# Mutational analysis of a nanobody designed against a sigma factor 70 region 1.1 protein

The target is a Chloroflexota protein containing an RNA polymerase sigma factor 70 region 1.1 domain. Its site spans helices and adjoining loops, where aliphatic side chains and tyrosines lie beside several aspartates.

Target sequence: MSEQPSAPHELASPLARLFHIARQQGYLTYDDILAVMPEPDQDLDQLDRLYAALLAAGIPYGDASAFDEGAK

The binder is a 125-residue nanobody, which starts as: QVQLQESGGGTVQPGGSLKLSCSAAPEIVNSIRAMGWFRQAPGQEREFVAGIYVLGGRTYYADSVKGRFTISRDNAMNAVYLQMNSVKAEDTAVYYCAALLIGGRDIPGDEYSYWGQGTQVTVSS

Here is the predicted structure of the unmutated complex.
């Protein structure tokens, strides 16, 4: 039974990668999102799915300064 | 209740510069897709001037202001700015800050949900 791996990528979807980060740190920054989705305006449906999922999970998101102050 | 607050309007000579500022209330910040500036001169319809995505910072400009106006955003301050350079008499208008909510797709063309009260810019010789 040959299992063809998709090309060696990495391959959790952008949303799955961002959820992994969000669950580990308890929030998600705009810089975190941009590192995974560098041109978010090119797929606003994907961005909106991310926002909806974060809201449903109770995970806050925003500018990094909102969380650095809270992390003190 | 005030959700968007403009400042920086005033009188400026042709060829001069002016910087407008707008801040968004904290309770609406996470619902905003983009912030923009519109303007309305007497007897004219309100028109789009410039807009910026909250995430990624891509900008859009009306043709009439390209190369003269620059929109920018400070995410930590929840603020947007309009730097107006090389101003012309035709730039005289009330300038409105506006916010496009998540779900919006067309920065120049979509209906914006929150609006400031407006700030007057007058270009006079």
């Amino acid at each position: 039974m040959s299992e063809q791996p998709s090309a060696p990528h990495e391959l959790a979807s952008p949303l799955a990668r961002l959820f992994h980060i969000a669950r580990q740190q308890g929030y998600l920054t705009y810089d975190d999102i941009l590192a995974v989705m560098p041109e978010p305006d090119q797929d606003l449906d994907q961005l909106d799915r991310l926002y909806a999922a974060l809201l449903a999970a109770g995970i806050p998101y925003g500018d990094a300064s909102a969380f650095d102050e809270g992390a003190k | 209740q005030v959700q968007l607050q403009e400042s920086g309007g005033g009188t400026v000579q042709p060829g001069g510069s002016l910087k407008l500022s707008c801040s968004a209330a904290p309770e609406i910040v996470n619902s905003i897709r983009a912030m923009g500036w519109f303007r309305q001169a007497p007897g004219q319809e309100r028109e789009f001037v410039a807009g910026i995505y909250v995430l990624g910072g891509r900008t859009y400009y009306a043709d009439s202001v390209k190369g003269r106006f620059t929109i920018s955003r400070d995410n930590a301050m929840n603020a947007v700015y309009l730097q107006m350079n090389s101003v012309k008499a035709e730039d005289t208008a009330v300038y409105y800050c506006a916010a496009l909510l998540i779900g919006g797709r067309d920065i120049p063309g979509d209906e914006y949900s929150y609006w400031g009260q407006g700030t007057q810019v007058t270009v006079s010789s």

None of these binders has been made or assayed; all structures and binding outcomes are computed. Numbering is sequential along each chain and follows no antibody scheme.

Initially, the binder's CDR1 meets target Y61 through N30, and target L44 and D48 through R33. CDR2 covers a patch extending from target Y30 to L47, while CDR3 sets I102 against target Y51 and pairs R105 with target D45 and D48. Each candidate is compared with the parent sequence, the best design up to that point.

## Y53F, V54I and I102Y

This candidate is predicted to bind far less strongly than the parent sequence. Originally, binder Y53 contacts target D41 and L44, V54 meets target Y30, and I102 meets target Y51. The candidate has no reliable bound structure, so contacts cannot explain the loss.

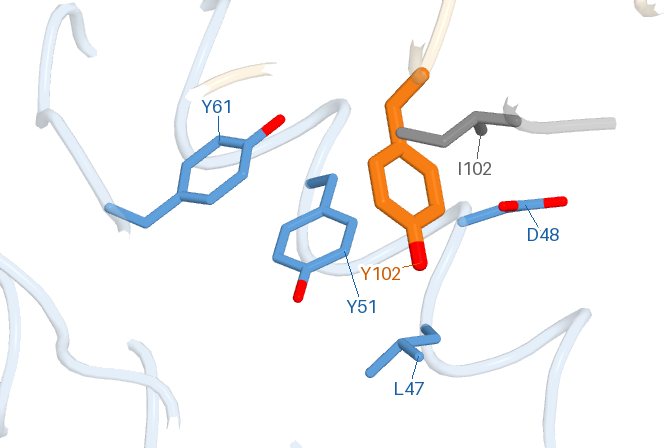
I102Y is shown with the old side chain gray, the new one orange, and target L47, D48, Y51 and Y61 blue. Here and below, any dashes link polar atoms that lie close in one sampled model; the text follows the consensus of the predictions, so the two can differ.

## R33A, L55D and I102L

Predicted affinity after these mutations stands far below that of the parent sequence, and no binding mode is established. Alanine cannot keep binder R33's salt bridge to target D48. L55D puts a charge where leucine lay against target Y30, I33, L34, P40 and L47. Either could be costly.

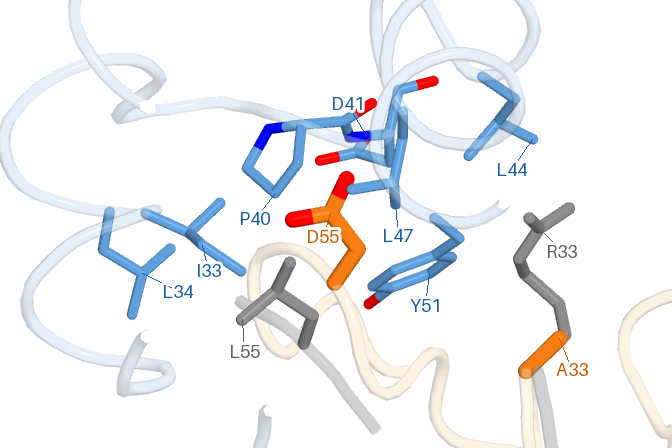
L55D and R33A are overlaid on the earlier pose, near target I33, L34, P40 and L44.

## S31I, R33K and P108Y

The binder with these mutations is expected to outbind the parent sequence, and replaces it. In CDR1, K33 keeps the salt bridge to target D48 but exchanges contact with target L44 for L47 and Y51, possibly a closer fit. Binder positions 31 and 108 make no persistent contact before or after, although indirect contributions remain possible.

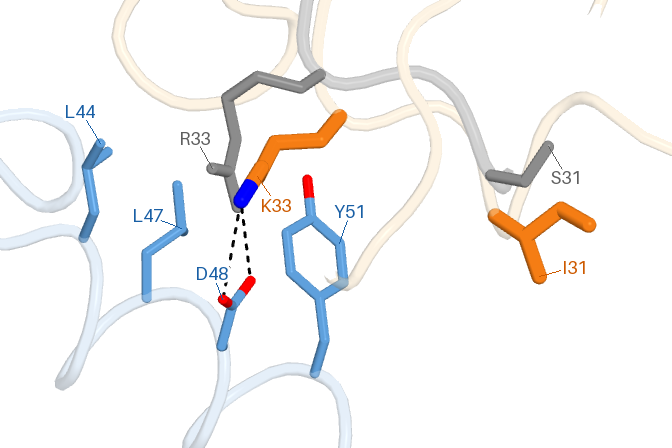
R33K and S31I appear with target L44, L47, D48 and Y51.

## I32F, Y53F and I102Y

The computed verdict on this combination is stabilizing for binding, and it becomes the parent sequence. Binder Y102 reaches beyond target Y51 to A52 and L55, suggesting that the ring covers more helix than isoleucine. Binder F32 gains a backbone hydrogen bond to target Y51, while F53 retains target D41, L44 and L47. Elsewhere, binder I31 meets target L55 and the binder's G103 backbone bonds to target D48, although binder L55 leaves target L47.

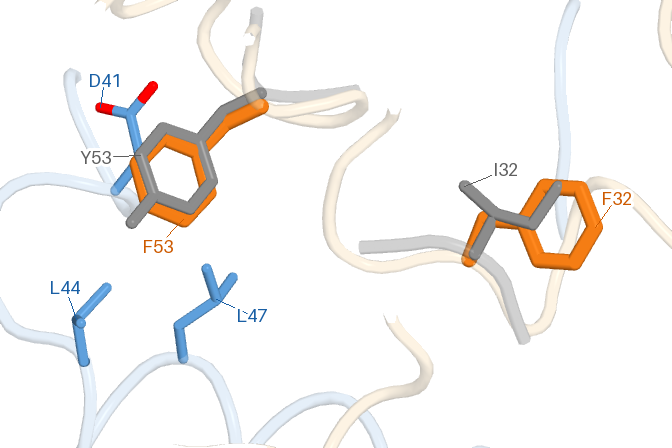
Y53F and I32F are drawn with target D41, L44 and L47.

## P26N, N30W and Y102W

Against the parent sequence, the predicted outcome is a large loss, with no dependable placement on the target. Tryptophan may be too bulky where binder N30 meets target Y61, or where Y102 lies along the target helix. Binder P26 has no steady contact but could shape CDR1.

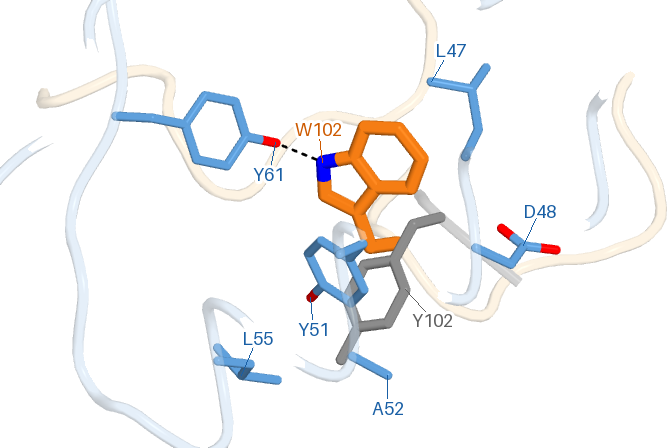
Y102W is shown near target Y51, A52, L55 and Y61.

## K33R, Y102S and G104E

In the model, this candidate binds much more weakly than the parent sequence. Binder R33 keeps the salt bridge to target D48 but lacks lysine's contacts with target L47 and Y51, and S102 reaches only target Y51. Binder E104 loses glycine's glancing contact with target D48, perhaps through charge repulsion.

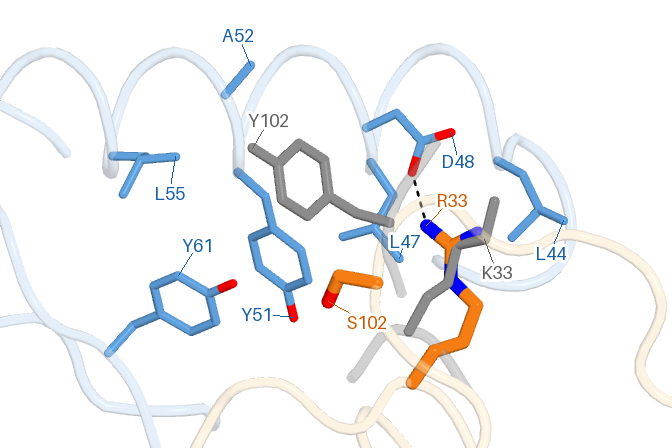
K33R and Y102S appear with target L47, D48, Y51, A52 and L55.

## F32I, F53Y and S113A

Modelled affinity falls below that of the parent sequence. Binder I32 preserves the backbone bond to target Y51, which therefore does not require phenylalanine. Binder Y53 loses target L47, possibly because its hydroxyl suits that nonpolar surface poorly. Neither residue at binder position 113 steadily touches the target.

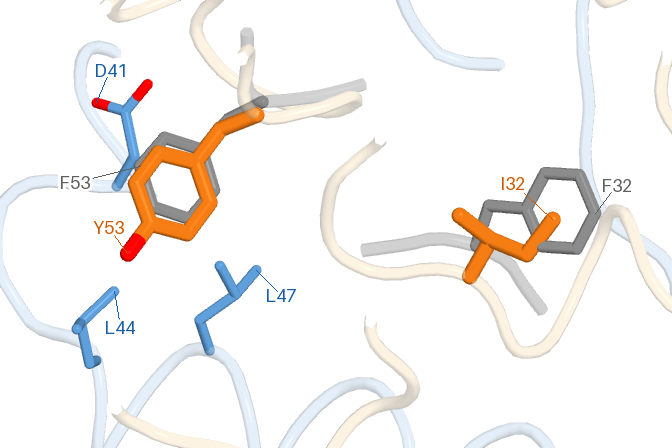
F53Y and F32I are drawn with target D41, L44 and L47.

## F53H and G109S

This binder is predicted to underperform the parent sequence by a wide margin, and its placement is uncertain. Polar histidine may be a poor substitute for phenylalanine against target L44 and L47. Binder G109 has no lasting target contact, but serine could alter the CDR3 conformation.

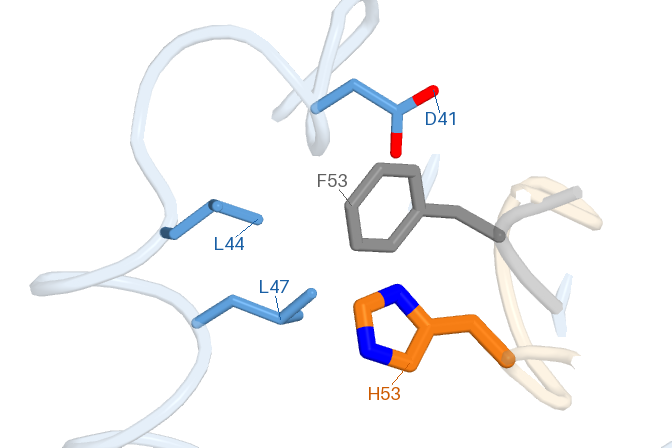
F53H is shown beside target D41, L44 and L47.

## I31K, K33R and Y102P

These mutations are computed to be strongly destabilizing for binding, and the binder shifts. Its residue 31 moves from target L55 to Y61, R33 retains only the salt bridge to target D48, and P102 merely grazes target Y51 and Y61. Binder N30 and F32 lose their backbone bonds, and new interactions with target D41 apparently fail to compensate.

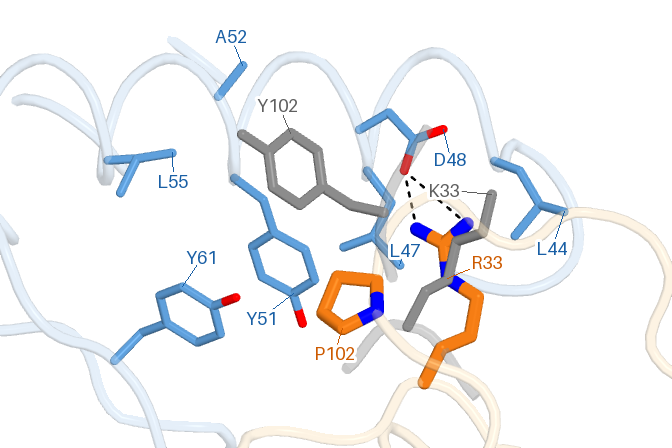
K33R and Y102P appear with target D48, Y51, L55 and Y61.

## K33R, L55I and Y102E

The expected result is a large loss relative to the parent sequence, again with a shifted binder. Its I55 keeps leucine's partners, but R33 trades target L47 and Y51 for L44, and E102 gives up target A52 and L55. Reduced coverage of this helix is a plausible cause.

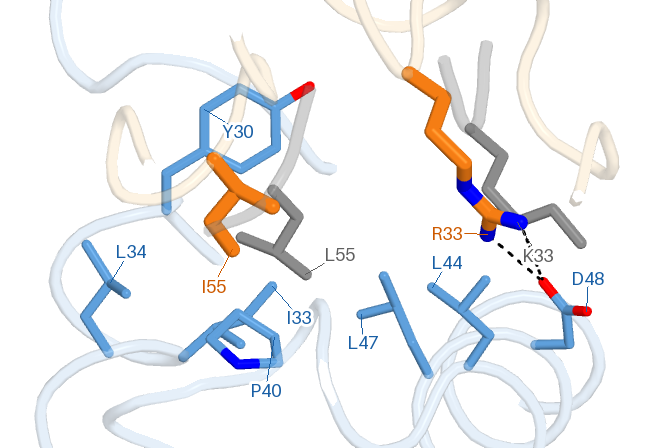
L55I and K33R are drawn with target Y30, I33, L34, P40, L44 and D48.

## V29P and V54I

This candidate is predicted to bind more strongly than the parent sequence, and both mutations are carried forward. Like the valines they replace, binder P29 brushes target Y30 and I54 rests against it. Binder N30 gains a hydrogen bond to the backbone of target Y61. Proline may steady CDR1 and isoleucine may fill space better, but their effects are not separated.

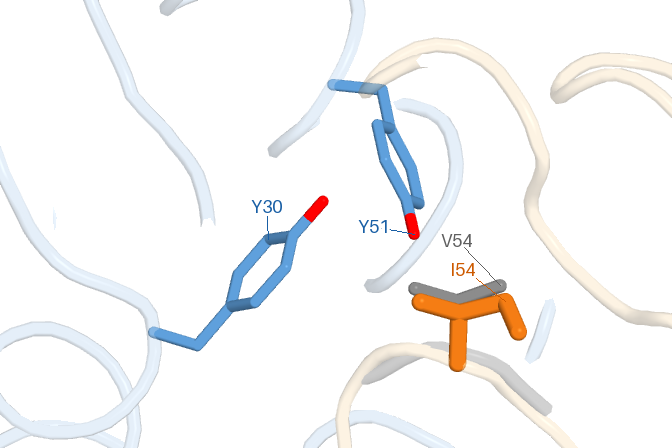
V54I is shown with target Y30 and Y51.

## R58Y and R105E

Computed affinity lies far below that of the parent sequence, and no credible complex emerges. In the parent, binder R58 hydrogen-bonds to target D41, and R105 forms salt bridges with target D45 and D48. Glutamate would probably repel the latter aspartates, while tyrosine removes a positive charge beside the former.

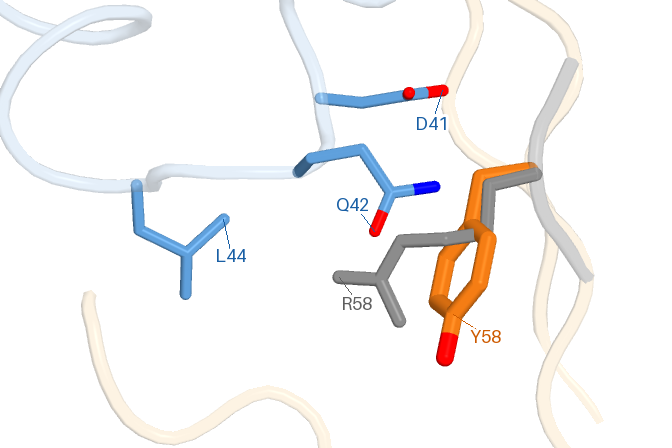
R58Y is superimposed on the earlier pose beside target D41, Q42 and L44.

## N30L and R105Y

The binder with this pair is expected to underperform the parent sequence. Its L30 keeps the contact and its own backbone bond with target Y61, but cannot supply asparagine's side-chain hydrogen bond. Binder Y105 only skims target L44, D45 and D48, forfeiting the salt bridges. Both polar losses may contribute.

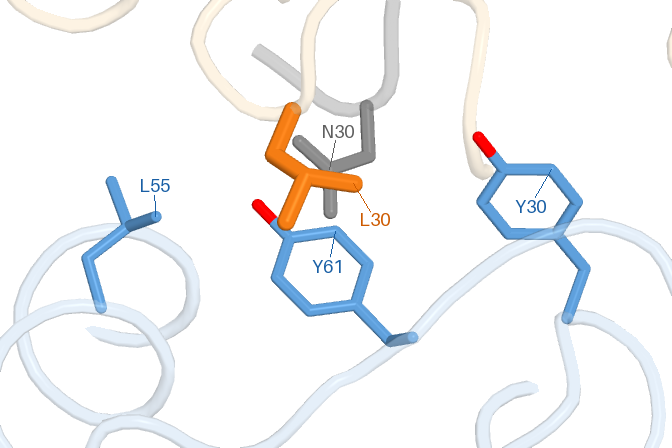
N30L appears with target Y30, L55 and Y61.

## K33H and Y102E

The predicted effect on binding is strongly destabilizing, leaving the bound arrangement unresolved. Histidine, shorter and mostly neutral, is unlikely to reproduce lysine's salt bridge to target D48. Glutamate replaces the ring covering target Y51, A52 and L55 with a negative charge near an already acidic surface.

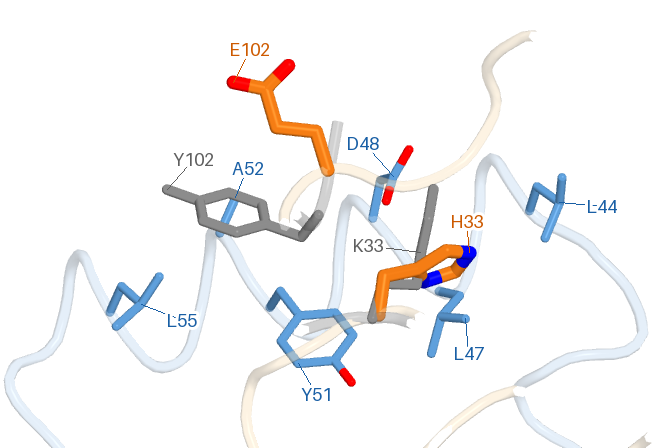
Y102E and K33H are overlaid on the earlier pose, near target D48, Y51, A52 and L55.

## L55H and G103P

Compared with the parent sequence, the modelled outcome is a large loss, without a trustworthy bound structure. Histidine brings polarity to the patch formed by target Y30, I33, L34 and P40. Proline lacks an amide hydrogen and may disrupt the backbone bond from binder G103 to target D48.

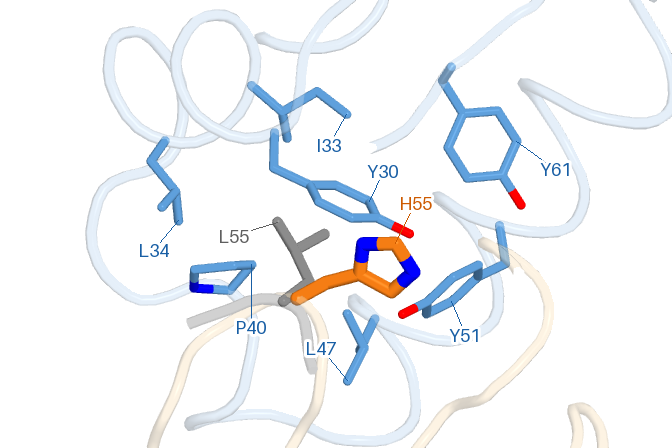
L55H is superimposed on the earlier pose near target Y30, I33, L34 and P40.

## F32Y and L55V

This candidate is predicted to bind far less strongly than the parent sequence. Binder Y32 keeps the backbone bond to target Y51. Binder V55 touches target Y30 and Y51 but loses target I33, L34 and P40, suggesting that valine is too short, although a cost from F32Y cannot be excluded.

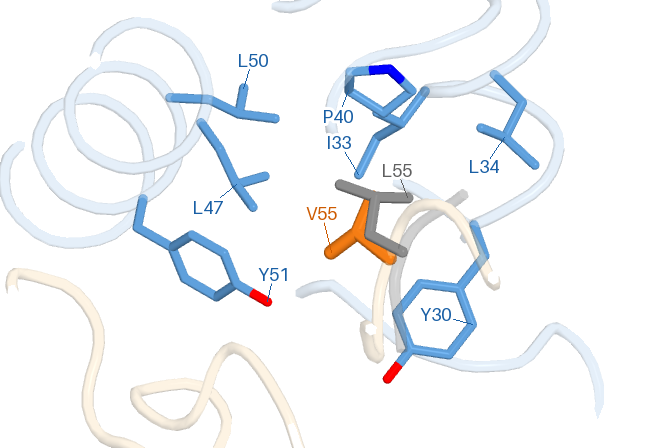
L55V is drawn with target Y30, I33, L34, P40 and Y51.

## The accumulated mutations

The best design is the V29P and V54I candidate, which also inherits S31I, I32F, R33K, Y53F, I102Y and P108Y. It is predicted to bind far better than the starting design, with a confidently modelled interface. It contains all three mutations of the unfavorable first candidate, which suggests that their effects depend on the surrounding sequence.

Final sequence: QVQLQESGGGTVQPGGSLKLSCSAAPEIPNIFKAMGWFRQAPGQEREFVAGIFILGGRTYYADSVKGRFTISRDNAMNAVYLQMNSVKAEDTAVYYCAALLYGGRDIYGDEYSYWGQGTQVTVSS

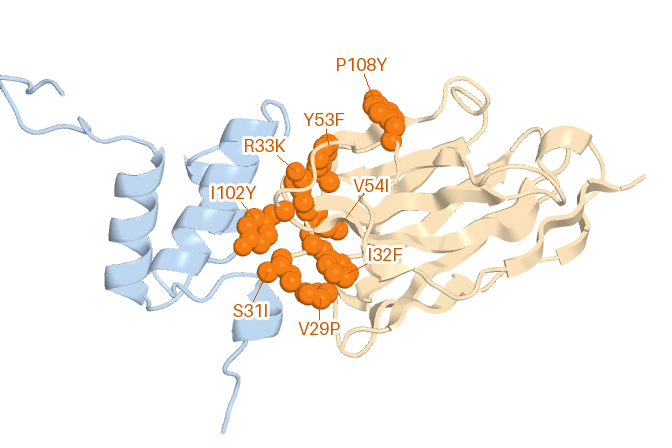
The final complex shows the target in pale blue and the binder in pale orange, with side chains that differ from the start as orange spheres.

## What the target wants from a binder

The predictions favor nonpolar coverage by CDR2: leucine at binder position 55 against target Y30, I33, L34 and P40, isoleucine at 54 against target Y30, and phenylalanine at 53 over target L44 and L47. They also favor tyrosine at binder position 102, spanning target Y51, A52 and L55.

The acidic surface is best matched by binder K33 at target D48, binder R105 at target D45 and D48, and binder R58 at target D41. Hydrogen bonds from binder N30 and the backbones of binder F32, G57 and G103 complete the arrangement.

Because every candidate combines mutations, these individual preferences remain inferences. With that qualification, the predictions argue against polar or shorter residues at binder position 55, histidine at 33 or 53, tryptophan at 30 or 102, small residues at 102, and acidic residues or proline in the contacting stretch of CDR3.